How does an antibody grip a surface where charges and greasy side chains sit side by side? This site on a DUF2017 family protein from Gryllotalpicola mixes glutamate, aspartate and arginine with leucine, isoleucine and tryptophan across helices and loops. Covering hydrophobic groups is generally rewarding, but stripping water from a charge is costly unless a partner replaces it. All structures and binding effects here come from computation, not experiment.

Target: MARIKTTRDGRVSAEFDTVERDMLAQLTNELIDLLTQTDAGPDVAADPSLPRDPALERLLPDAYRDDAESAAEFRRFTEDDLVALKTGNALALARAAAASGAIVLEESEVLPWLRTITDLRLALATRLGIETDDDEGSDAPELASAKAAYWWLGELQERLIRAL

Starting antibody Fv: VH: QVQLVQSGAEVKKPGASVKVSCKASGYTFTSNVMHWVRQAPGQGLEWMGYIEPEDGETKYNEKFRGKATMTSDTSASTAYMELSSLRSDDTAVYYCARAGNGIYDFDYWGQGTTVTVSS VL: DIVMTQSPSTLSASVGDRVTITCKASQDKPVLLAWYQQKPGKAPKLLISDSSELQSGVPSRFSGSGSGTEFTLTISSLQPDDFATYFCQQIRREIYTFGQGTKLEIK

Structure prediction before any mutation:
């Protein structure tokens, strides 16, 4: 498990091993691709009325769920800002995955990491069929890595919250 | 279905003690931290502390150190909070609340236990 | 020790109104902020985690925003079921602090 602790001056120190760094890099890149719709076809990216990846629905919920016209209009005007925010947060964690040795964060720099971990867990939960904290998710062998990542991210999130 | 069921209302005299119970069901009791929150009549919410049922570790709001004692019984999936040396200003509703994922959200709450301290 | 101050203390509004409740931290320190709804005689209910993350089953008319010292809860079109008391909550250094509450009343 990653080493997370509070320094004497109130900052947060984080250190990841090579396996953890590789996993964070892959997960954050996949999240950024999902948020920016890099793997979506051109028709889906251009037309907000078409169905999109279920993980995106959980990451970018409609404000007007009961009114399809208002929900589509809301998505156009506010969703770009939300995507930019989540992508920026994800890039902060991705930069940590690229670094070797201990990373020392100001307290405010921990929040982007926590928010990215939440986003990663939502995306993984969708693949795993997890709706609540108490769901165990799919036991399909092809999802074993996603399931392990989901629980590892939960532990990482808990350690970061306690250190903040 | 996660559920927290607390013990019934208590009426006590000053100087007595009371032990409130919170029985958990619908999840693995040791997987989540249990918090206690009080609400005096007409007042807001006040965090009292938590217990980790897995190892019995506790942390108290300093205001309640020495007043409240938090314990748990893993075999009964039950958390307890004991209040000692009761005073009239201990009159309140006392809630147990489970910390969800990430340990800062209180995603499920007990129904509350009213403790009344009067002469 | 961070004190969370909510404003207003009481808010009168009509069905259909857009209402905003503010929670202000006494220090410019990073906090994790949640919002709760409490109806009379009931336990609080979690609405929003981490300033803006809407909980499952909470109507989409609820939203949260903010950073630094100022956080807001917004109800875009007030419904009869929304008349309640709202609390913000923060955590820092394993200490949990609630705001004093905002009572939302029917006008």
């Amino acid at each position: 498990m990653a080493r997370i602790k509070t320094t004497r001056d109130g900052r947060v120190s984080a250190e990841f091993d090579t396996v953890e760094r590789d996993m964070l890099a892959q997960l954050t890149n996949e999240l950024i691709d999902l948020l920016t719709q890099t793997d979506a076809g051109p028709d889906v990216a251009a037309d907000p009325s078409l169905p999109r990846d279920p993980a995106l629905e959980r990451l970018l919920p409609d404000a007007y769920r009961d009114d399809a016209e208002s929900a589509a209009e809301f998505r156009r005007f506010t969703e770009d800002d939300l995507v930019a925010l989540k992508t920026g947060n994800a890039l902060a964690l991705a930069r940590a995955a690229a670094a070797s040795g201990a990373i020392v964060l100001e307290e405010s720099e921990v929040l982007p990491w926590l928010r990215t971990i939440t986003d990663l867990r939502l995306a993984l939960a969708t693949r795993l069929g997890i709706e609540t904290d108490d769901d165990e998710g799919s036991d399909a062998p092809e999802l074993a890595s996603a399931k392990a990542a989901y629980w590892w991210l939960g532990e990482l999130q808990e350690r970061l919250i306690r250190a903040l | 279905q996660v559920q927290l069921v607390q013990s019934g209302a208590e009426v006590k005299k000053p100087g007595a003690s009371v032990k409130v119970s919170c029985k958990a069901s619908g999840y693995t009791f040791t997987s989540n931290v249990m918090h206690w929150v009080r609400q005096a009549p007409g007042q807001g919410l006040e965090w009292m502390g938590y217990i980790e049922p897995e190892d019995g570790e506790t942390k108290y709001n300093e205001k309640f150190r020495g007043k409240a004692t938090m314990t748990s019984d893993t075999s009964a999936s039950t958390a307890y909070m004991e209040l000692s040396s009761l005073r009239s200003d201990d009159t309140a509703v006392y809630y147990c609340a489970r910390a969800g994922n990430g340990i800062y959200d209180f995603d499920y709450w007990g129904q509350g236990t009213t403790v009344t301290v009067s002469s | 020790d961070i004190v969370m101050t909510q404003s207003p203390s009481t808010l009168s509004a009509s069905v259909g109104d857009r209402v905003t409740i503010t929670c202000k931290a006494s220090q410019d320190k990073p906090v994790l902020l949640a919002w709760y709804q409490q109806k009379p005689g009931k336990a609080p209910k979690l609405l929003i985690s981490d300033s803006s993350e809407l909980q499952s089953g909470v109507p989409s008319r609820f939203s949260g925003s903010g950073s630094g010292t100022e956080f807001t809860l917004t109800i875009s079109s007030l419904q009869p079921d929304d008349f309640a008391t709202y609390f913000c909550q923060q955590i820092r250094r394993e200490i949990y602090t609630f705001g004093q509450g905002t009572k939302l009343e029917i006008k």

HC and LC mark the antibody's heavy and light chains, and residues without a chain label belong to the target. Numbering runs sequentially along each chain. Each mutant is built on the best design so far and compared with it, and only favored mutations carry forward.

What does LC S51→W do in CDR-L2, where the serine only grazes R115?

Result: The calculation disfavors it. No reliable pose emerges, though tryptophan may be too bulky for this spot.

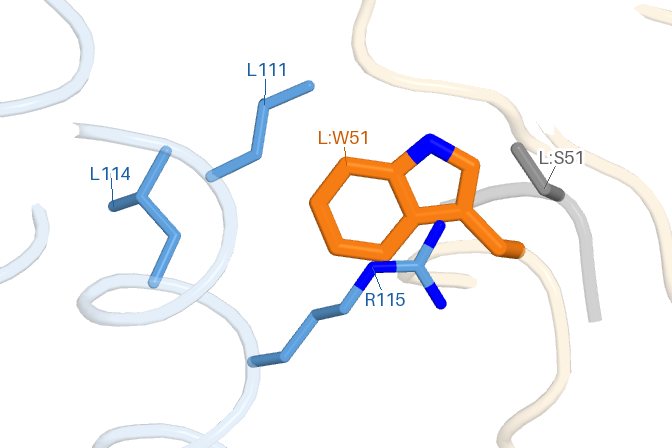
LC S51→W near L111, L114 and R115, with the old side chain gray, the new one orange and target residues blue. The close-ups each come from a single predicted structure, whose polar contacts are dashed; the text follows the consensus of the predictions, so the two can differ.

How does LC P30→I fare in CDR-L1? The proline rests against E107, S108 and L111.

Result: This mutant is disfavored, and its placement is uncertain. Proline restricts the backbone, so its loss may loosen the loop.

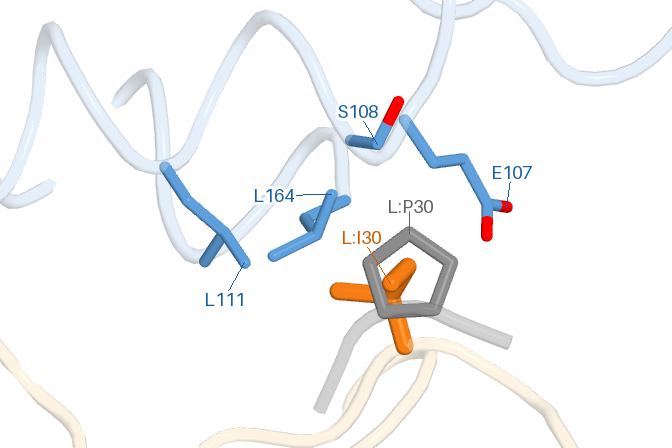
LC P30→I beside E107, S108 and L111.

What happens with HC N101→F in CDR-H3? The asparagine hydrogen bonds to R121 and has a backbone hydrogen bond with D133.

Result: Favored by the calculation, this becomes the best design so far. The phenylalanine lies against W151, G154, E155 and E158, with backbone hydrogen bonds to R121 and D133. Because G154 has no side chain, it probably leaves room on the helix for a flat ring. Elsewhere, HC V2 meets D134, LC P30 leaves L111, and LC E53 no longer sits near the like-charged D119.

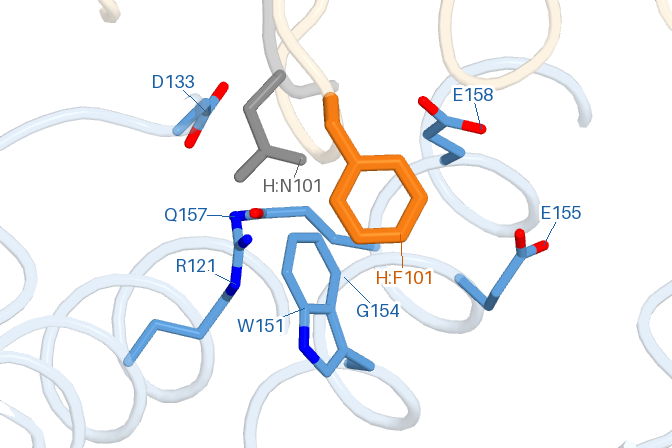
HC N101→F among R121, D133, W151, G154 and E158.

What about LC P30→L? The proline now contacts E107 and S108.

Result: The calculation strongly disfavors it and settles on no dependable pose. With isoleucine also disfavored, proline's shape seems to matter more than hydrophobic bulk.

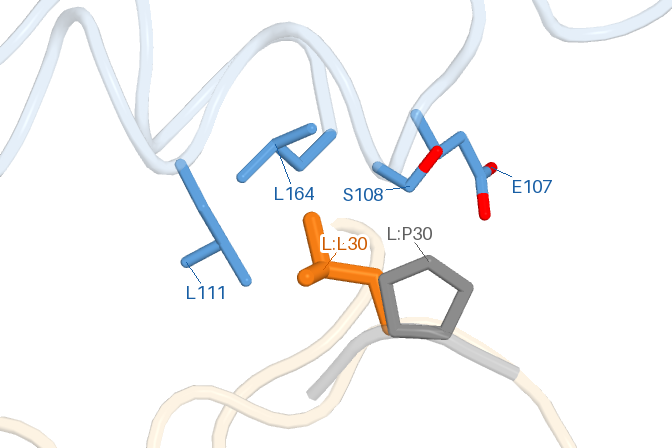
LC P30→L beside E107, S108 and L111.

How does CDR-H3 take HC G102→P? The glycine makes a backbone hydrogen bond to E158.

Result: It is strongly disfavored, leaving the pose unresolved. Proline lacks a backbone NH and cannot adopt many of glycine's conformations, and either could disrupt that bond.

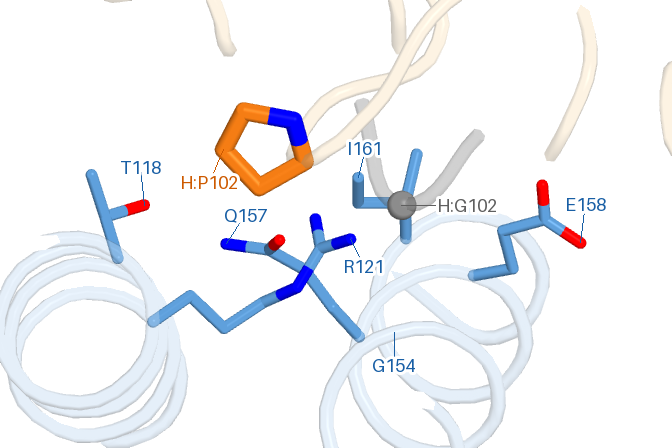
HC G102→P laid onto the earlier design's pose, near Q157, E158 and I161.

What follows from HC I103→R in CDR-H3, where the isoleucine now just brushes Q157 and I161?

Result: The calculation strongly favors it, and it carries forward. The arginine itself only skims I161, while HC Y27 gains contact with D134 and HC F101 with R121. A positive charge may suit the acidic neighborhood, but these contacts do not explain so large a gain.

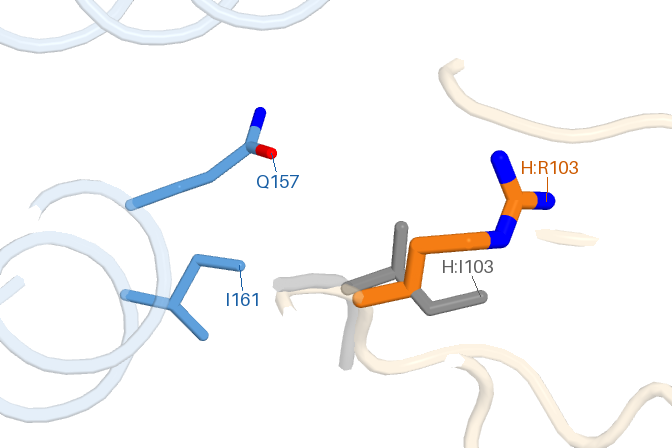
HC I103→R beside Q157 and I161.

What does LC R93→G do in CDR-L3? The arginine forms a salt bridge with E107 and hydrogen bonds to the backbones of G10 and A163. It also rests on L164 and bonds to it backbone to backbone.

Result: The mutant is strongly disfavored, with no trustworthy pose. Removing the side chain presumably removes an anchor.

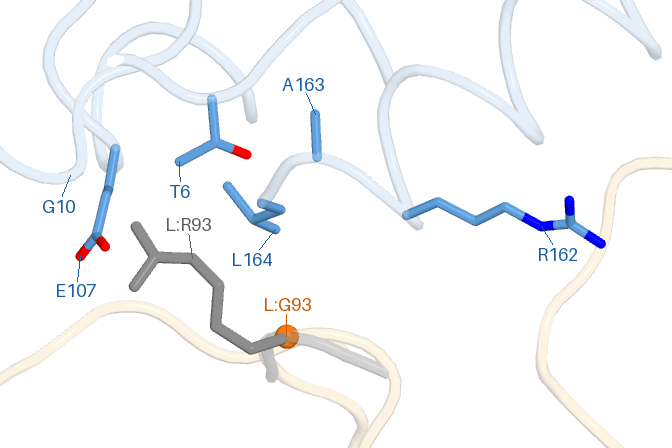
LC R93→G near G10, E107, A163 and L164.

And LC R93→W, replacing the same arginine that links G10, E107, A163 and L164?

Result: The calculation strongly disfavors this too and cannot place it reliably. Bulk apparently cannot replace arginine's charge and hydrogen bond donors.

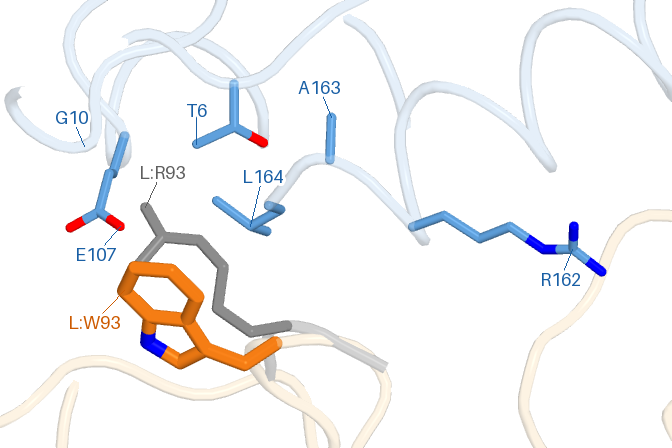
LC R93→W laid onto the earlier design's pose, near G10, E107 and L164.

How does HC F101→I compare? The phenylalanine contacts R121, D133, W151 and G154.

Result: Isoleucine is disfavored. It keeps only a glancing contact with D133, and LC R93 loses its bond to A163. A shorter, branched side chain probably cannot cover the helix as the ring does.

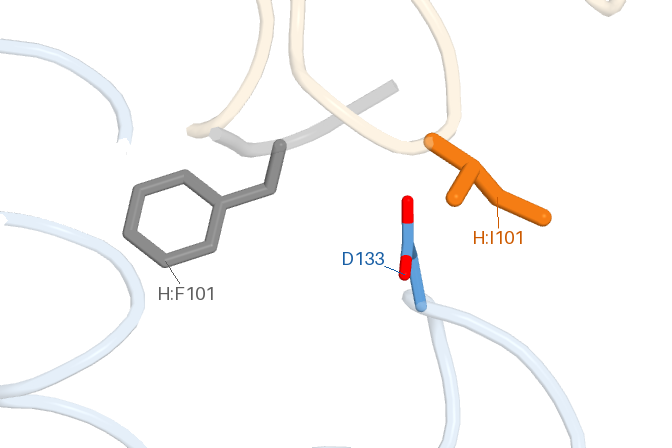
HC F101→I near D133, with the old binder laid onto the new pose.

What happens with HC R98→Y at the base of CDR-H3? The arginine, paired with D134 in the starting design, now lightly touches D133.

Result: It is strongly disfavored by the calculation. Tyrosine finds no consistent contact, and LC L32 loses I161, although LC E53 pairs with K86. Losing a positive charge beside the acidic loop is a plausible cause.

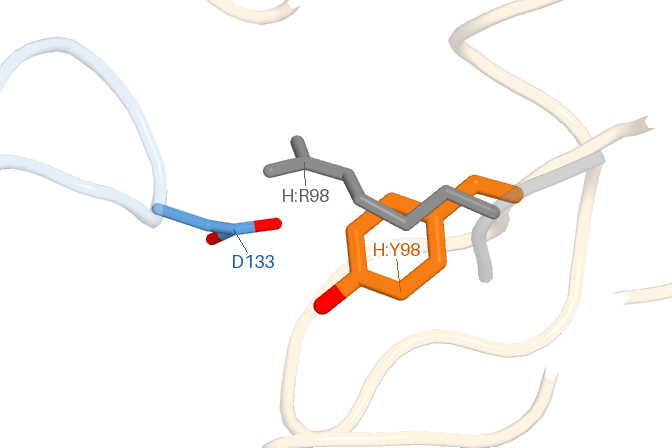
HC R98→Y near D133.

Does HC E52→D matter in CDR-H2? The glutamate lies against R162 and forms a salt bridge with it.

Result: The calculation is essentially indifferent, so glutamate stays. Aspartate keeps the salt bridge without the packing, suggesting that charge matters more than length.

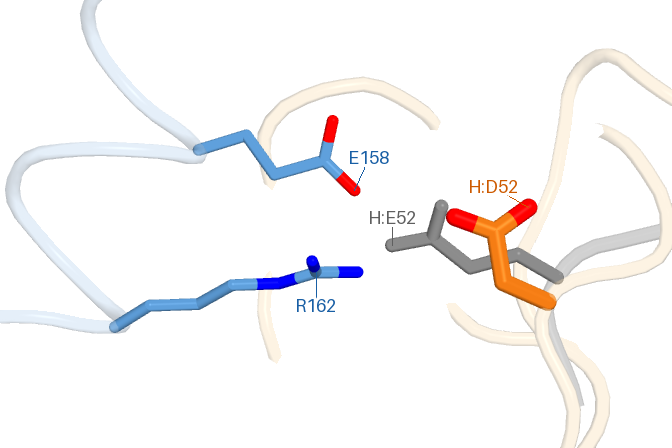
HC E52→D beside E158 and R162.

What about LC E53→S in CDR-L2, where the glutamate currently has no regular partner?

Result: It is about even and is not kept. Serine finds no partner either, which may explain the tie. Elsewhere, HC R103 pairs with D133 while HC Y27 leaves D134.

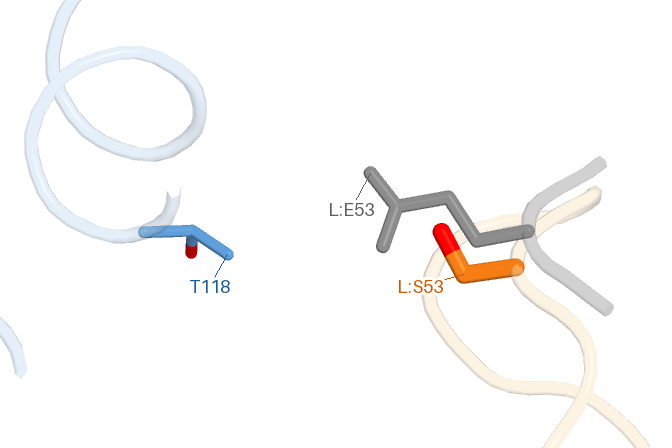
LC E53→S near T118.

What does HC Y104→G do in CDR-H3, where the tyrosine leans on I161?

Result: The calculation favors it, making it the best design so far. Glycine hardly reaches I161, but salt bridges form between HC R103 and D133 and between LC K29 and E107. HC Y27 leaves D134, LC P30 leaves S108, and HC F101 loses its backbone bond to R121. Extra room or flexibility may let neighboring charges settle better.

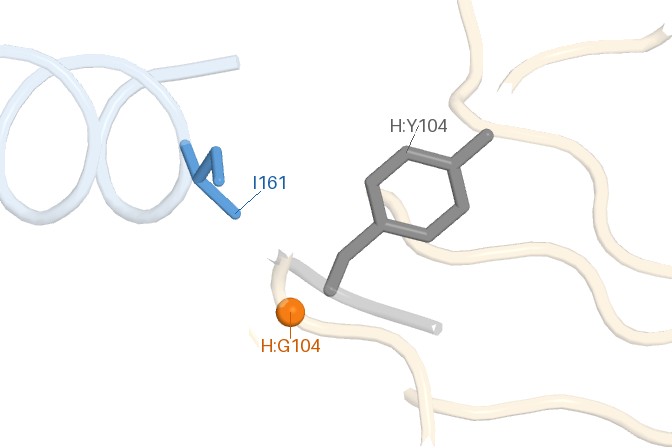
HC Y104→G beside I161.

How does LC R93→M fare? The arginine pairs with E107, rests on L164 and bonds to the backbones of G10, A163 and L164.

Result: Methionine is strongly disfavored. It preserves the packing and backbone-to-backbone bond with L164 but loses the other polar links. The pose shifts, and HC E52 stops packing against R162. Together with glycine and tryptophan, this points to arginine's charged tip as the key feature.

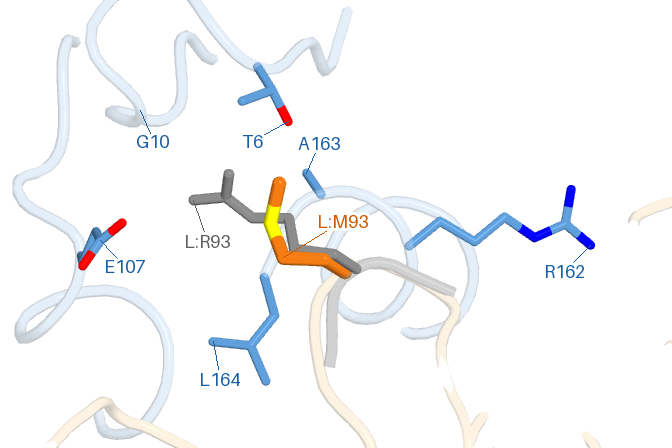
LC R93→M near G10, E107, A163 and L164.

What comes of LC E94→L in CDR-L3, where the glutamate lies against R162?

Result: The calculation disfavors it. Leucine still meets R162, but HC E52 loses its packing there. An acidic neighbor may suit R162 even without a salt bridge.

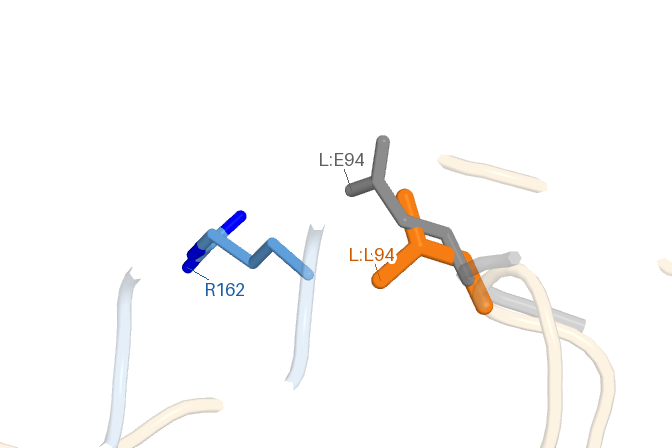
LC E94→L beside R162.

How does LC L32→I compare in CDR-L1? The leucine nestles among L111, I161 and L164.

Result: It is neither favored nor disfavored, and leucine remains. Isoleucine loses L111 but retains I161 and L164, which appears sufficient for this hydrophobic patch.

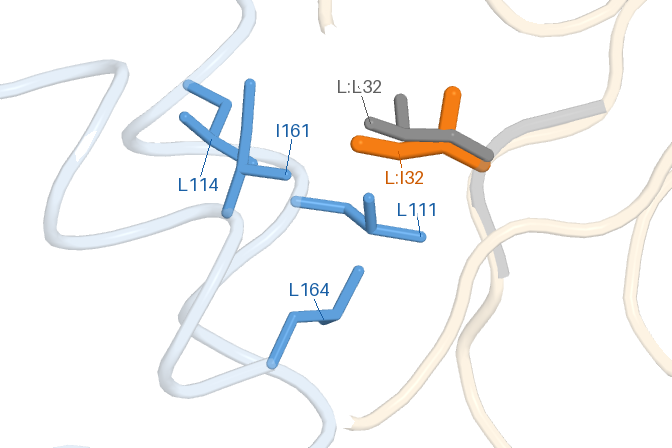
LC L32→I among L111, I161 and L164.

What does HC Y108→R do in CDR-H3, where the tyrosine grazes D134?

Result: The calculation sees little difference, so tyrosine stays. Arginine forms a salt bridge with D134, but the cost of shedding water may cancel the benefit.

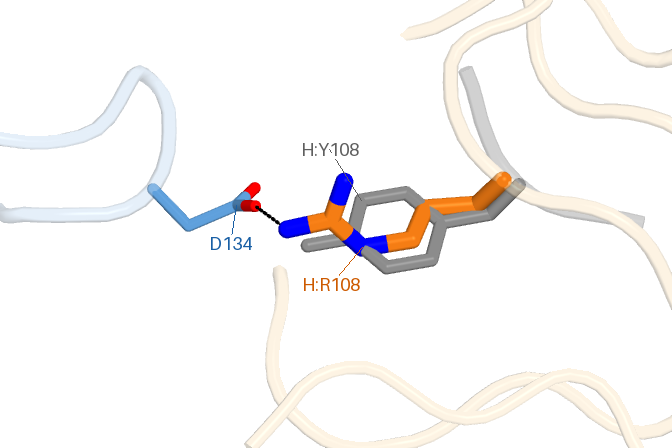
HC Y108→R beside D134.

The best design overall carries HC N101→F, HC I103→R and HC Y104→G. The calculation strongly favors it over the start and predicts its interface with confidence.

Final design: VH: QVQLVQSGAEVKKPGASVKVSCKASGYTFTSNVMHWVRQAPGQGLEWMGYIEPEDGETKYNEKFRGKATMTSDTSASTAYMELSSLRSDDTAVYYCARAGFGRGDFDYWGQGTTVTVSS VL: DIVMTQSPSTLSASVGDRVTITCKASQDKPVLLAWYQQKPGKAPKLLISDSSELQSGVPSRFSGSGSGTEFTLTISSLQPDDFATYFCQQIRREIYTFGQGTKLEIK

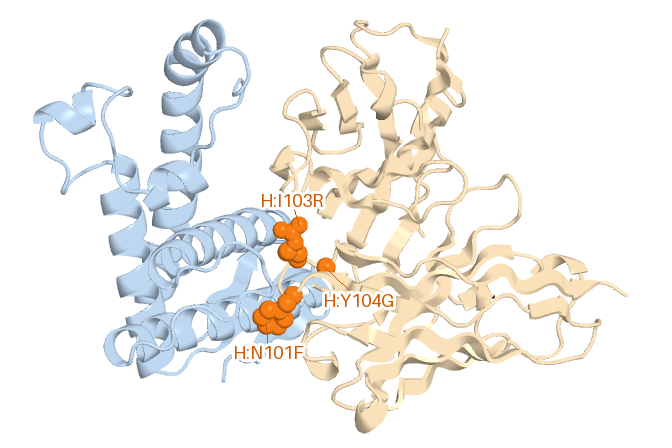
The final complex, with the target pale blue, the binder pale orange and side chains that differ from the start as orange spheres.

For this target, the predictions favor an aromatic ring at HC 101 against W151 and G154, arginines at HC 98 and HC 103 facing D133 and D134, and glycines at HC 102 and HC 104. On the light chain, they favor arginine at LC 93 to link E107 with the target's backbone, proline at LC 30, and leucine or isoleucine at LC 32 against I161 and L164. Acidic side chains at HC 52 and LC 94 suit R162, and LC D50 pairs with R115 in the model, though no mutant tests it.

The predictions argue against tryptophan at LC 51, proline at HC 102, and branched hydrophobic replacements at LC 30, LC 94 or HC 101. They also weigh heavily against trading the arginine at LC 93 or HC 98 for a neutral side chain.